Student: The target is an AlpA family transcriptional regulator from Paracoccaceae.

Target sequence: MDKNRLLSRDEVAEIYGISKRFLETAAMRDASPPAVRLGHRTVRYRVADIEAWIEAQTGTTTDRSGSG

Starting nanobody, numbered sequentially along the chain: QVQLVESGGGSVQAGGSLRLSCAASGSTSSNIYLGWFRQAPGKEREGVAALYRVLGSTYYADSVKGRFTVSLDNAKNTVYLQMNSLKPEDTALYYCAAGREFSPNPLAPGAYDYWGQGTQVTVSA

Predicted structure:
């Protein structure tokens, strides 16, 4: 999928299994993925940002390359 | 409804290998996590390995990293656990699990909605 594609909340739920409620709850905790605003009430998510956020949320994957 | 059937368990000497299979049937298109758990006598069920289907990401308990590999065959709706360099402490009842929603804790049992009956793995010294 194009990493610059913008997804709606419904597309994020369908593609990644991240429910609208989960996104709303994360926003209330100031922990939501980065969002792109397209006007007053339109919120979208860039594919690259959602995927990076998913990896950060599940940081149980340990990569011991950490001298950087 | 999803049904999960494990196979491939058995007895093996330490240092050996086994491959577990978990065949999924039913409404499987909604399963975004596939995981392996184990429970030894007197211990709590613990997450061993998990796969996030959307990105193909894999997660492992520290105790099995480098020895176990989880993989998915989408065409067969079957998830595998390749277990190499087995140790007596790997002896347990191994369960397959499937989850329908994203979870930040893919090795936690609470992330999963459907469970198999388990297959026994016994590793002798």
């Amino acid at each position: 999928m194009d990493k610059n594609r913008l997804l709606s909340r419904d597309e994020v739920a369908e593609i990644y299994g991240i429910s609208k409620r989960f996104l709303e709850t994360a926003a209330m905790r100031d922990a939501s993925p980065p969002a792109v605003r397209l006007g007053h009430r339109t919120v979208r998510y860039r594919v690259a940002d959602i995927e990076a956020w998913i990896e950060a949320q599940t940081g149980t994957t340990t990569d011991r390359s950490g001298s950087g | 409804q999803v049904q999960l059937v494990e196979s491939g368990g058995g007895s093996v000497q330490a240092g050996g290998s086994l491959r577990l299979s978990c065949a999924a049937s039913g409404s499987t298109s909604s399963n975004i996590y596939l995981g392996w758990f184990r429970q030894a006598p007197g211990k709590e069920r613990e997450g061993v390995a998990a796969l996030y289907r959307v990105l193909g990401s894999t997660y492992y308990a520290d105790s099995v990293k480098g020895r176990f590999t989880v993989s998915l065959d989408n065409a067969k709706n079957t998830v595998y656990l390749q277990m190499n360099s087995l140790k007596p402490e790997d002896t347990a009842l191994y369960y397959c699990a499937a989850g329908r929603e994203f979870s930040p804790n893919p090795l936690a049992p609470g992330a999963y909605d459907y469970w198999g009956q388990g297959t026994q793995v016994t590793v002798s010294a």

Tutor: Every structure and binding outcome here comes from prediction, and none is measured.

Student: Does R100Q, in the binder's CDR3, bring about stronger binding than the starting design shows?

Tutor: No, predicted binding is about the same. Neither arginine nor glutamine keeps a steady contact with the target, which suggests that the positive charge here matters little. The starting sequence remains the working design.

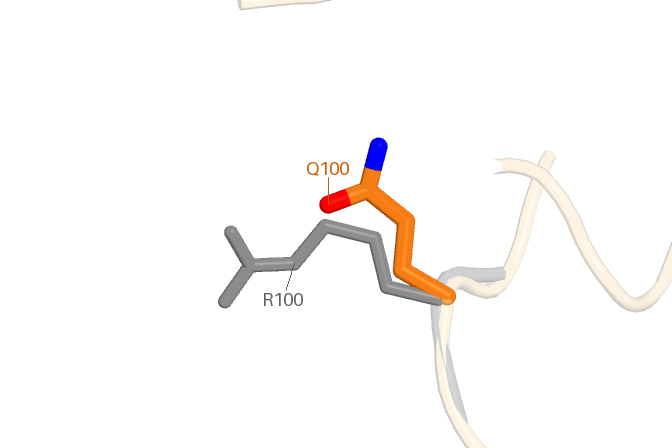
R100Q, with the old side chain gray and the new one orange; target residues, blue in close-ups, are too distant to appear here. Each close-up shows one of several predicted models, with close polar atoms joined by dashes; the description keeps to bonds found in a majority of the models.

Student: Does V54Y, in CDR2, help or hurt?

Tutor: It hurts predicted binding badly. Valine rests against target I15 and Y16, whereas the tyrosine mutant cannot be placed reliably on the target. A large aromatic ring may be hard to accommodate there with the rest of the binder unchanged.

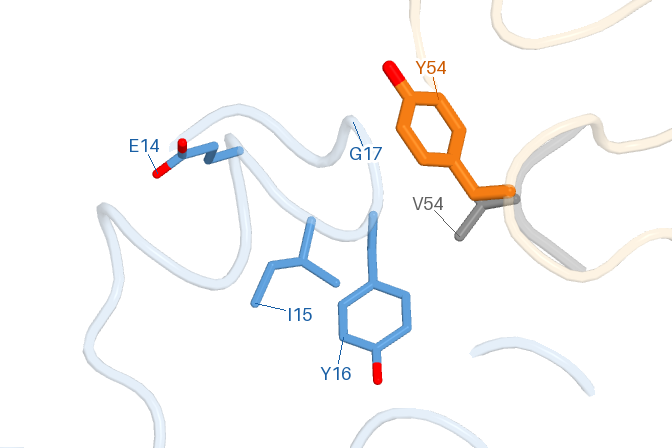
V54Y beside target E14, I15, Y16 and G17.

Student: How do V54P in CDR2 and G99R and R100Q in CDR3 together affect recognition of the target?

Tutor: Predicted recognition improves, and this mutant becomes the working design. Proline covers target I15 and Y16 as valine does, and the binder settles into a different position. Binder residues 99 and 100 have no lasting target contact before or after. Proline may stiffen the loop while keeping a compact nonpolar surface, but no single replacement can be given the credit.

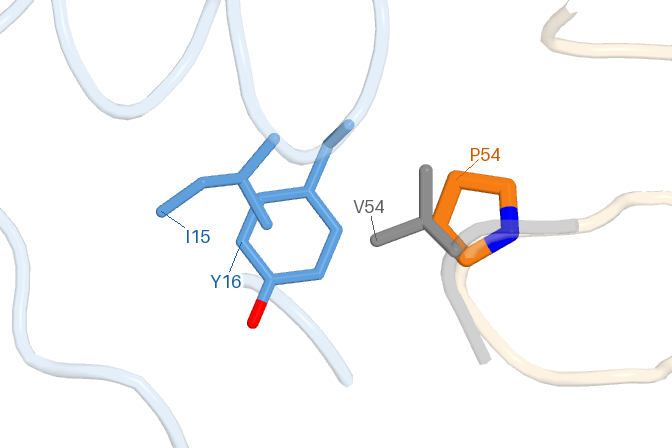
V54P beside target I15 and Y16.

Student: Describe how the Y52D mutant, altered in CDR2, binds compared with the working design.

Tutor: It is predicted to bind far more weakly. Tyrosine hydrogen-bonds to the backbone of target Y16 and leans on target I54; with aspartate, no dependable complex emerges. Aspartate is probably too short to do either job, and it brings negative charge toward a target helix carrying E51 and E55.

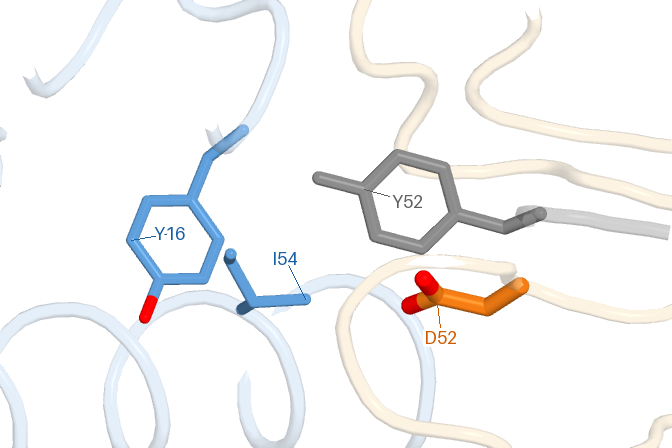
Y52D beside target Y16 and I54.

Student: Does G56L, also in CDR2, damage the interface?

Tutor: Yes, binding is expected to suffer. Neither residue steadily touches the target, but the binder moves and its F102 loses contact with target F22. Glycine allows backbone shapes that leucine disfavors, so the cost may come indirectly through the shape of the loop.

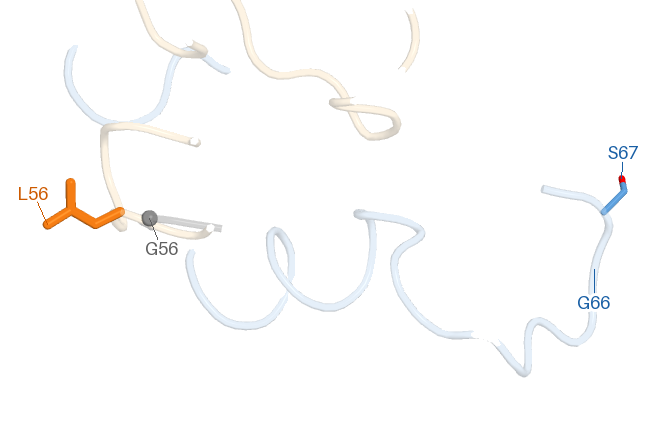
G56L with target G66 and S67.

Student: Does Y52W give the target a stronger partner than the working design?

Tutor: No, a far weaker one in the predictions, with no convincing bound arrangement. Tryptophan is aromatic too, but it is bulkier and lacks tyrosine's hydroxyl. It probably cannot both fit against target I54 and reproduce the hydrogen bond to the backbone of target Y16.

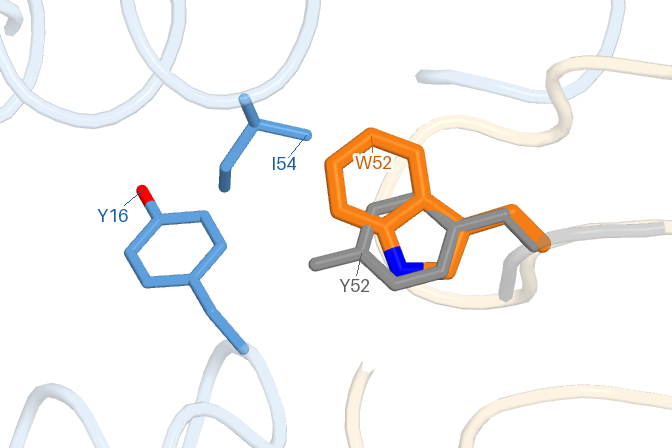
Y52W overlaid on the earlier design's pose, with target Y16 and I54.

Student: Does T58K, in the binder's CDR2, bring about stronger binding?

Tutor: No, computed binding weakens greatly. Neither threonine nor lysine holds on to the target. The binder repositions, its Y59 gaining a hydrogen bond to the target's own T58 and its F102 meeting target W53. These contacts do not explain the loss, and they show that added contacts need not mean a better design.

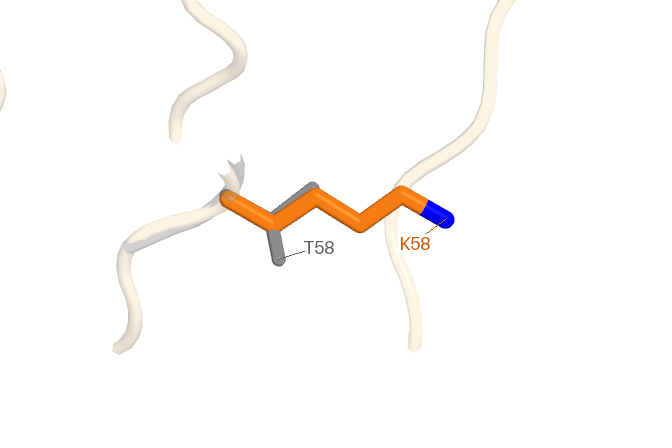
Binder T58K, with the old binder overlaid on the new pose and no target residue near enough to draw.

Student: Does F102R, in CDR3, help or hurt?

Tutor: It hurts severely in the predictions. Phenylalanine nestles against target I18, F22, I54 and Q57, while its backbone hydrogen-bonds to that of target G17. The arginine mutant finds no reliable placement. A charged side chain is probably a poor match for this largely hydrophobic patch, where it would shed water with little compensation.

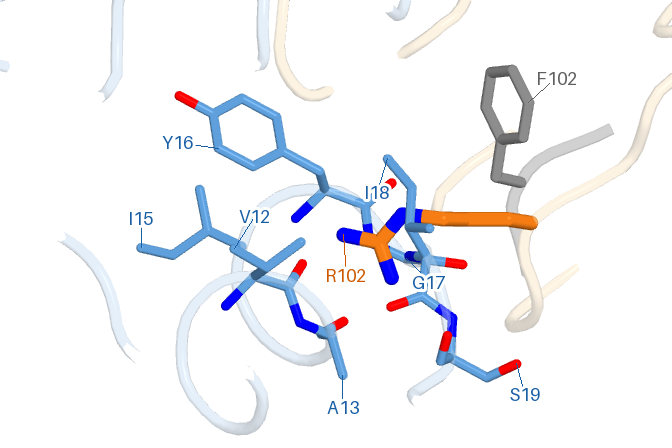
F102R overlaid on the earlier design's pose, with target residues including Y16, G17 and I18.

Student: What is the effect on recognition of I32L in CDR1, combined with Y52F and P54V?

Tutor: Predicted recognition suffers greatly. Leucine adds target Y16 to isoleucine's contact with G17, and valine keeps proline's contacts with target I15 and Y16. Phenylalanine still meets target I54 but cannot make tyrosine's bond to the Y16 backbone. As the binder shifts, its Y59 reaches target T60 and its L55 leaves target I54. The missing hydrogen bond is a plausible cause, though the replacements cannot be separated.

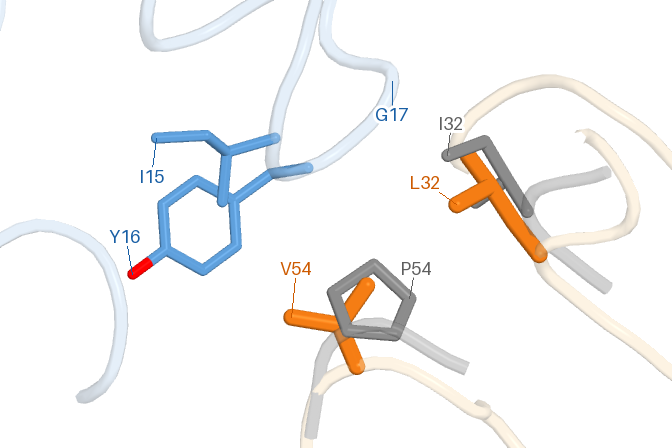
I32L and P54V beside target I15, Y16 and G17.

Student: Describe how a mutant carrying I32F, Y52K and L55E binds compared with the working design.

Tutor: Its modelled binding is far weaker. In the working design, binder I32 touches target G17, binder Y52 engages target Y16 and I54, and binder L55 lies against target E51 and I54. The mutant gives no trustworthy complex to compare. Glutamate at position 55 might be repelled by target E51, but any of the replacements could contribute.

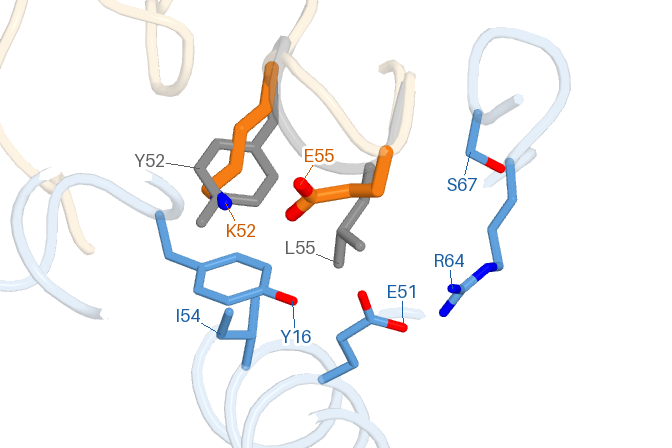
L55E and Y52K overlaid on the earlier design's pose, with target residues including Y16, E51 and I54.

Student: Do I32F, P54Y and S57H together damage the interface?

Tutor: Yes, predicted binding suffers. Binder F32 extends beyond target G17 to E14 and Y16, and binder Y54 adds target M1 to I15 and Y16. In CDR2, H57 reaches target E55 where serine has no steady partner, and binder E101 gains a hydrogen bond to target S19. The wider contact leaves the decline unexplained. It does show that tyrosine at position 54 can sit in the interface in this combination.

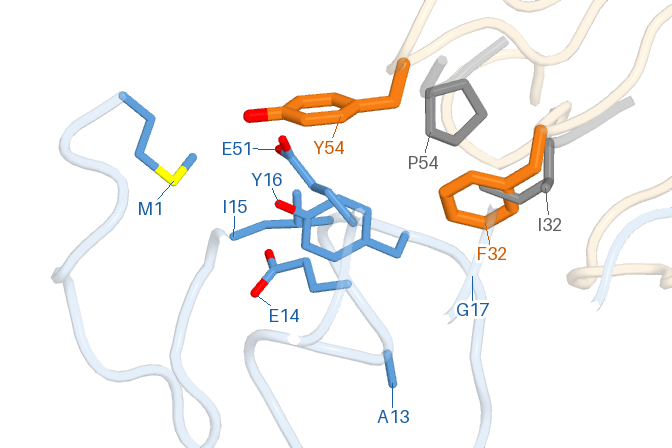
I32F and P54Y with target residues including M1, E14, I15, Y16 and G17.

Student: Do L55G and Y59W in CDR2, with E101D in CDR3, give the target a stronger partner?

Tutor: No, a much weaker one is predicted, without a credible binding position. Beforehand, binder L55 rests on target E51 and I54, binder Y59 lies along target T58 and T62, and binder E101 only grazes target G17. Glycine removes the leucine side chain and may loosen the loop, but its effect cannot be separated from those of the larger ring and the shorter acid.

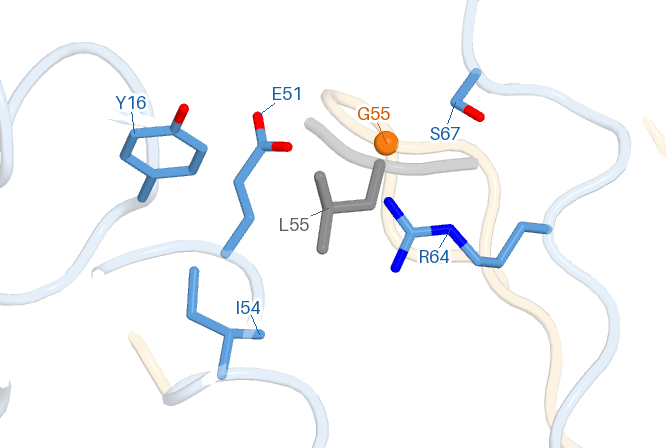
L55G overlaid on the earlier design's pose, with target residues including Y16, E51 and I54.

Student: Does P104H, in CDR3, bring about stronger binding?

Tutor: No, predicted binding weakens. Proline only brushes target Q57 and T58, while histidine makes fuller contact with Q57. Proline's small, rigid ring may therefore be worth more for shaping CDR3 than histidine's extra surface is for touching the target.

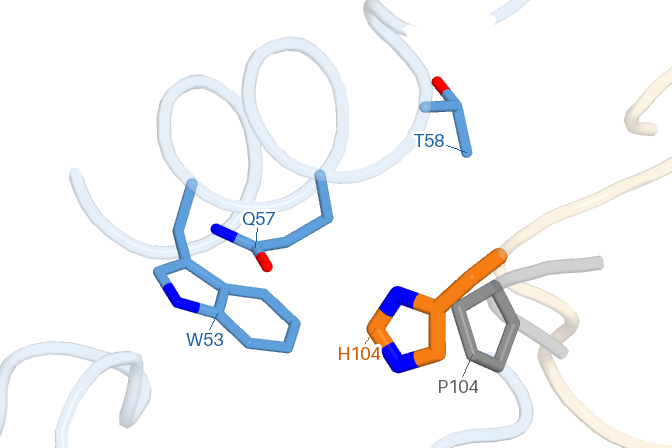
P104H beside target W53, Q57 and T58.

Student: Does Y52R help or hurt?

Tutor: It helps predicted binding and is carried into the working design. Arginine gives up the hydrogen bond to the target Y16 backbone but forms salt bridges with target E51 and E55, while still lying against I54. Its long chain and positive tip seem well suited to a helix presenting both hydrophobic and acidic side chains.

The binder also shifts. Its P54 gains target M1, its L55 trades target I54 for K3, and its Y59 hydrogen-bonds to target E55, while its F102 loses target F22.

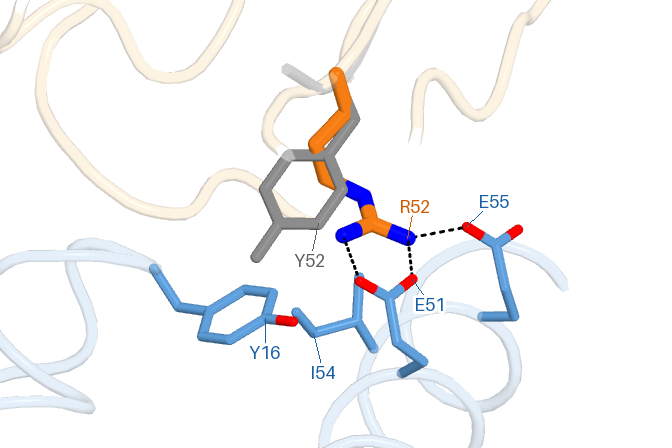
Y52R, with the old binder overlaid on the new pose, beside target Y16, E51, I54 and E55.

Student: How does P104Y affect recognition of the target?

Tutor: Recognition is predicted to suffer greatly. Proline lightly touches target Q57, T58 and T61, and with tyrosine the complex can no longer be modelled with confidence. As with histidine, a larger ring without proline's backbone restraint may disturb the loop that presents binder F102.

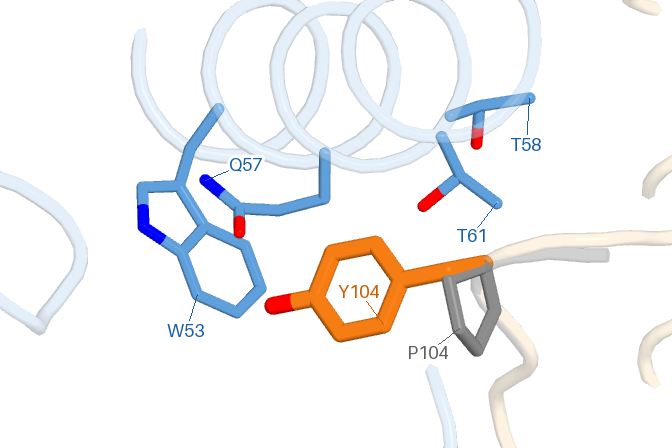
P104Y overlaid on the earlier design's pose, with target W53, Q57, T58 and T61.

Student: Describe how the N105T mutant, altered in CDR3, binds compared with the working design.

Tutor: It is predicted to bind more tightly and becomes the new working design. Asparagine only skims target T61, and threonine only skims target G59, but neighboring binder P104 gains a backbone-to-backbone hydrogen bond with G59. Threonine branches close to the backbone, which may favor a loop shape that permits this bond.

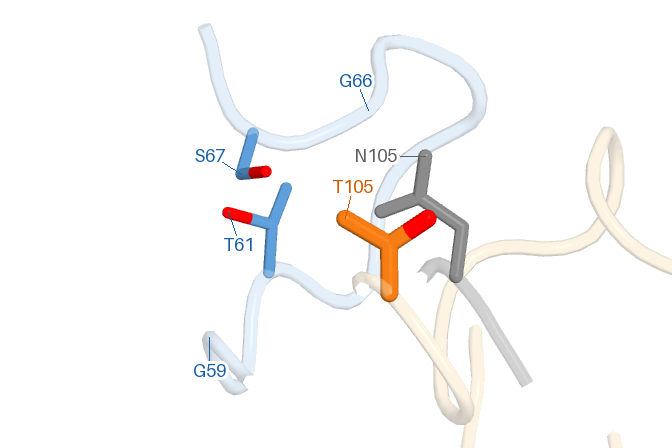
N105T with target G59, T61, G66 and S67.

Student: Does R52F damage the interface?

Tutor: Yes, binding is expected to suffer. Phenylalanine retains the contact with target I54 but loses the salt bridges to E51 and E55. The binder moves, so its F102 regains target F22, while its P54 and L55 part from target M1, and L55 from target K3 as well. Nonpolar contact alone at position 52 appears to be worth less than that contact combined with charge pairing.

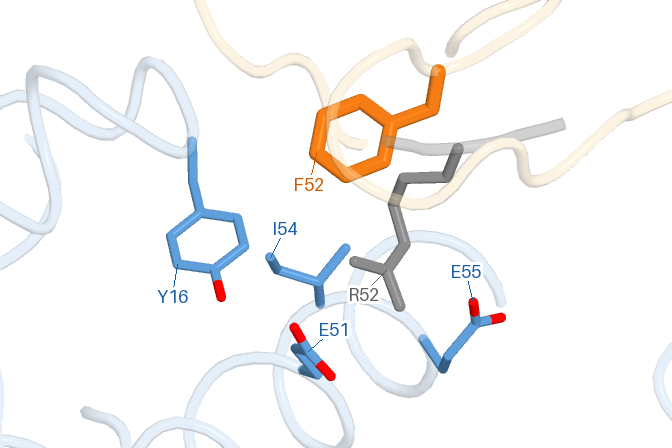
R52F beside target Y16, E51, I54 and E55.

Student: Does F102I give the target a stronger partner?

Tutor: No, a far weaker one by prediction. Phenylalanine contacts target I18, W53, I54 and Q57 and makes the backbone hydrogen bond with G17. In a shifted complex, isoleucine keeps only target I18 and I54. Being hydrophobic seems insufficient here; the reach and flat face of the ring probably matter too.

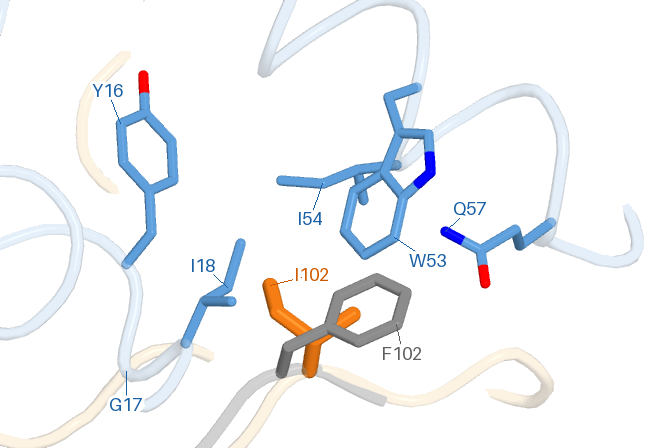
F102I with target Y16, G17, I18, W53, I54 and Q57.

Student: Does L55A bring about stronger binding than the working design shows?

Tutor: No, modelled binding weakens sharply. Leucine spans target M1, K3 and E51, whereas alanine scarcely reaches E51, and the binder changes position. Even charged residues have nonpolar stretches in their side chains, and leucine is probably long enough to cover them where alanine is not.

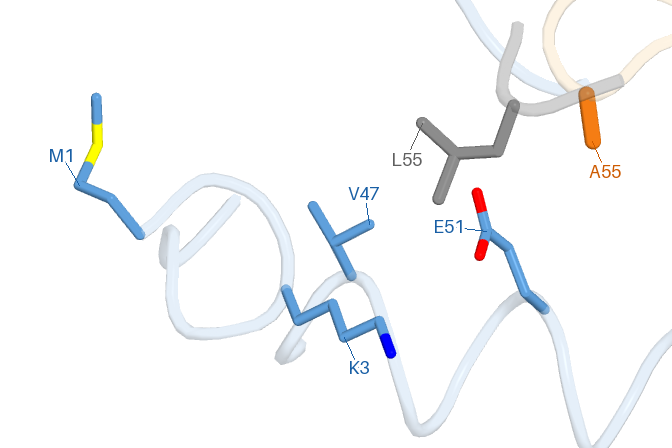
L55A beside target M1, K3, V47 and E51.

Student: Which design comes out best overall?

Tutor: The working design carrying Y52R, V54P, G99R, R100Q and N105T. It is predicted to bind far better than the starting nanobody, although confidence in its modelled interface is only moderate.

Final sequence: QVQLVESGGGSVQAGGSLRLSCAASGSTSSNIYLGWFRQAPGKEREGVAALRRPLGSTYYADSVKGRFTVSLDNAKNTVYLQMNSLKPEDTALYYCAARQEFSPTPLAPGAYDYWGQGTQVTVSA

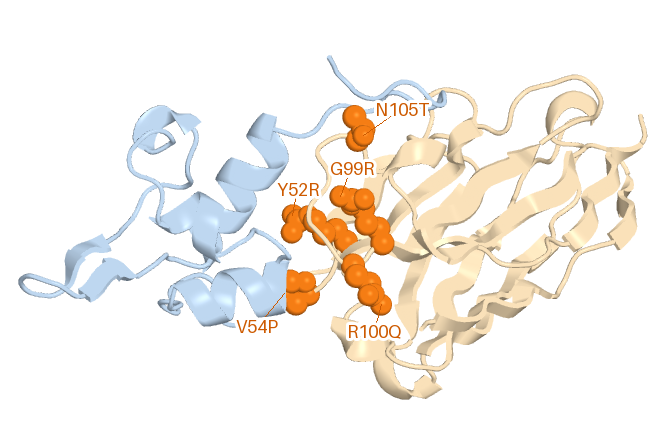
The whole final complex, with the target pale blue, the binder pale orange and the side chains that differ from the start as orange spheres.

Student: What does this target want from a binder?

Tutor: The predictions favor an interface carried mainly by binder positions 52, 55 and 102. At 52 they favor arginine, which pairs with target E51 and E55 while resting on I54. Tyrosine is a workable alternative, whereas aspartate and tryptophan fare very poorly and phenylalanine falls short of arginine. At 102 they favor phenylalanine, with its ring against target I18, W53, I54 and Q57 and its backbone bonded to G17; neither arginine nor isoleucine substitutes. At 55 they favor leucine's nonpolar reach across target M1, K3 and E51, and trimming it to alanine is costly.

Around these, the favored design places binder I32 against target Y16 and G17, a compact binder P54 against target M1, I15 and Y16, and binder Y59 against target E55 and T58, though their individual contributions are less certain. In CDR3, the predictions favor proline at 104 and threonine at 105, with a backbone bond from P104 to target G59, while binder P106 and L107 rest on target T58 and T60.

The predictions discourage histidine or tyrosine at binder position 104 and tyrosine alone at 54. They also discourage G56L and T58K in CDR2, where a replacement can be costly even without steadily touching the target.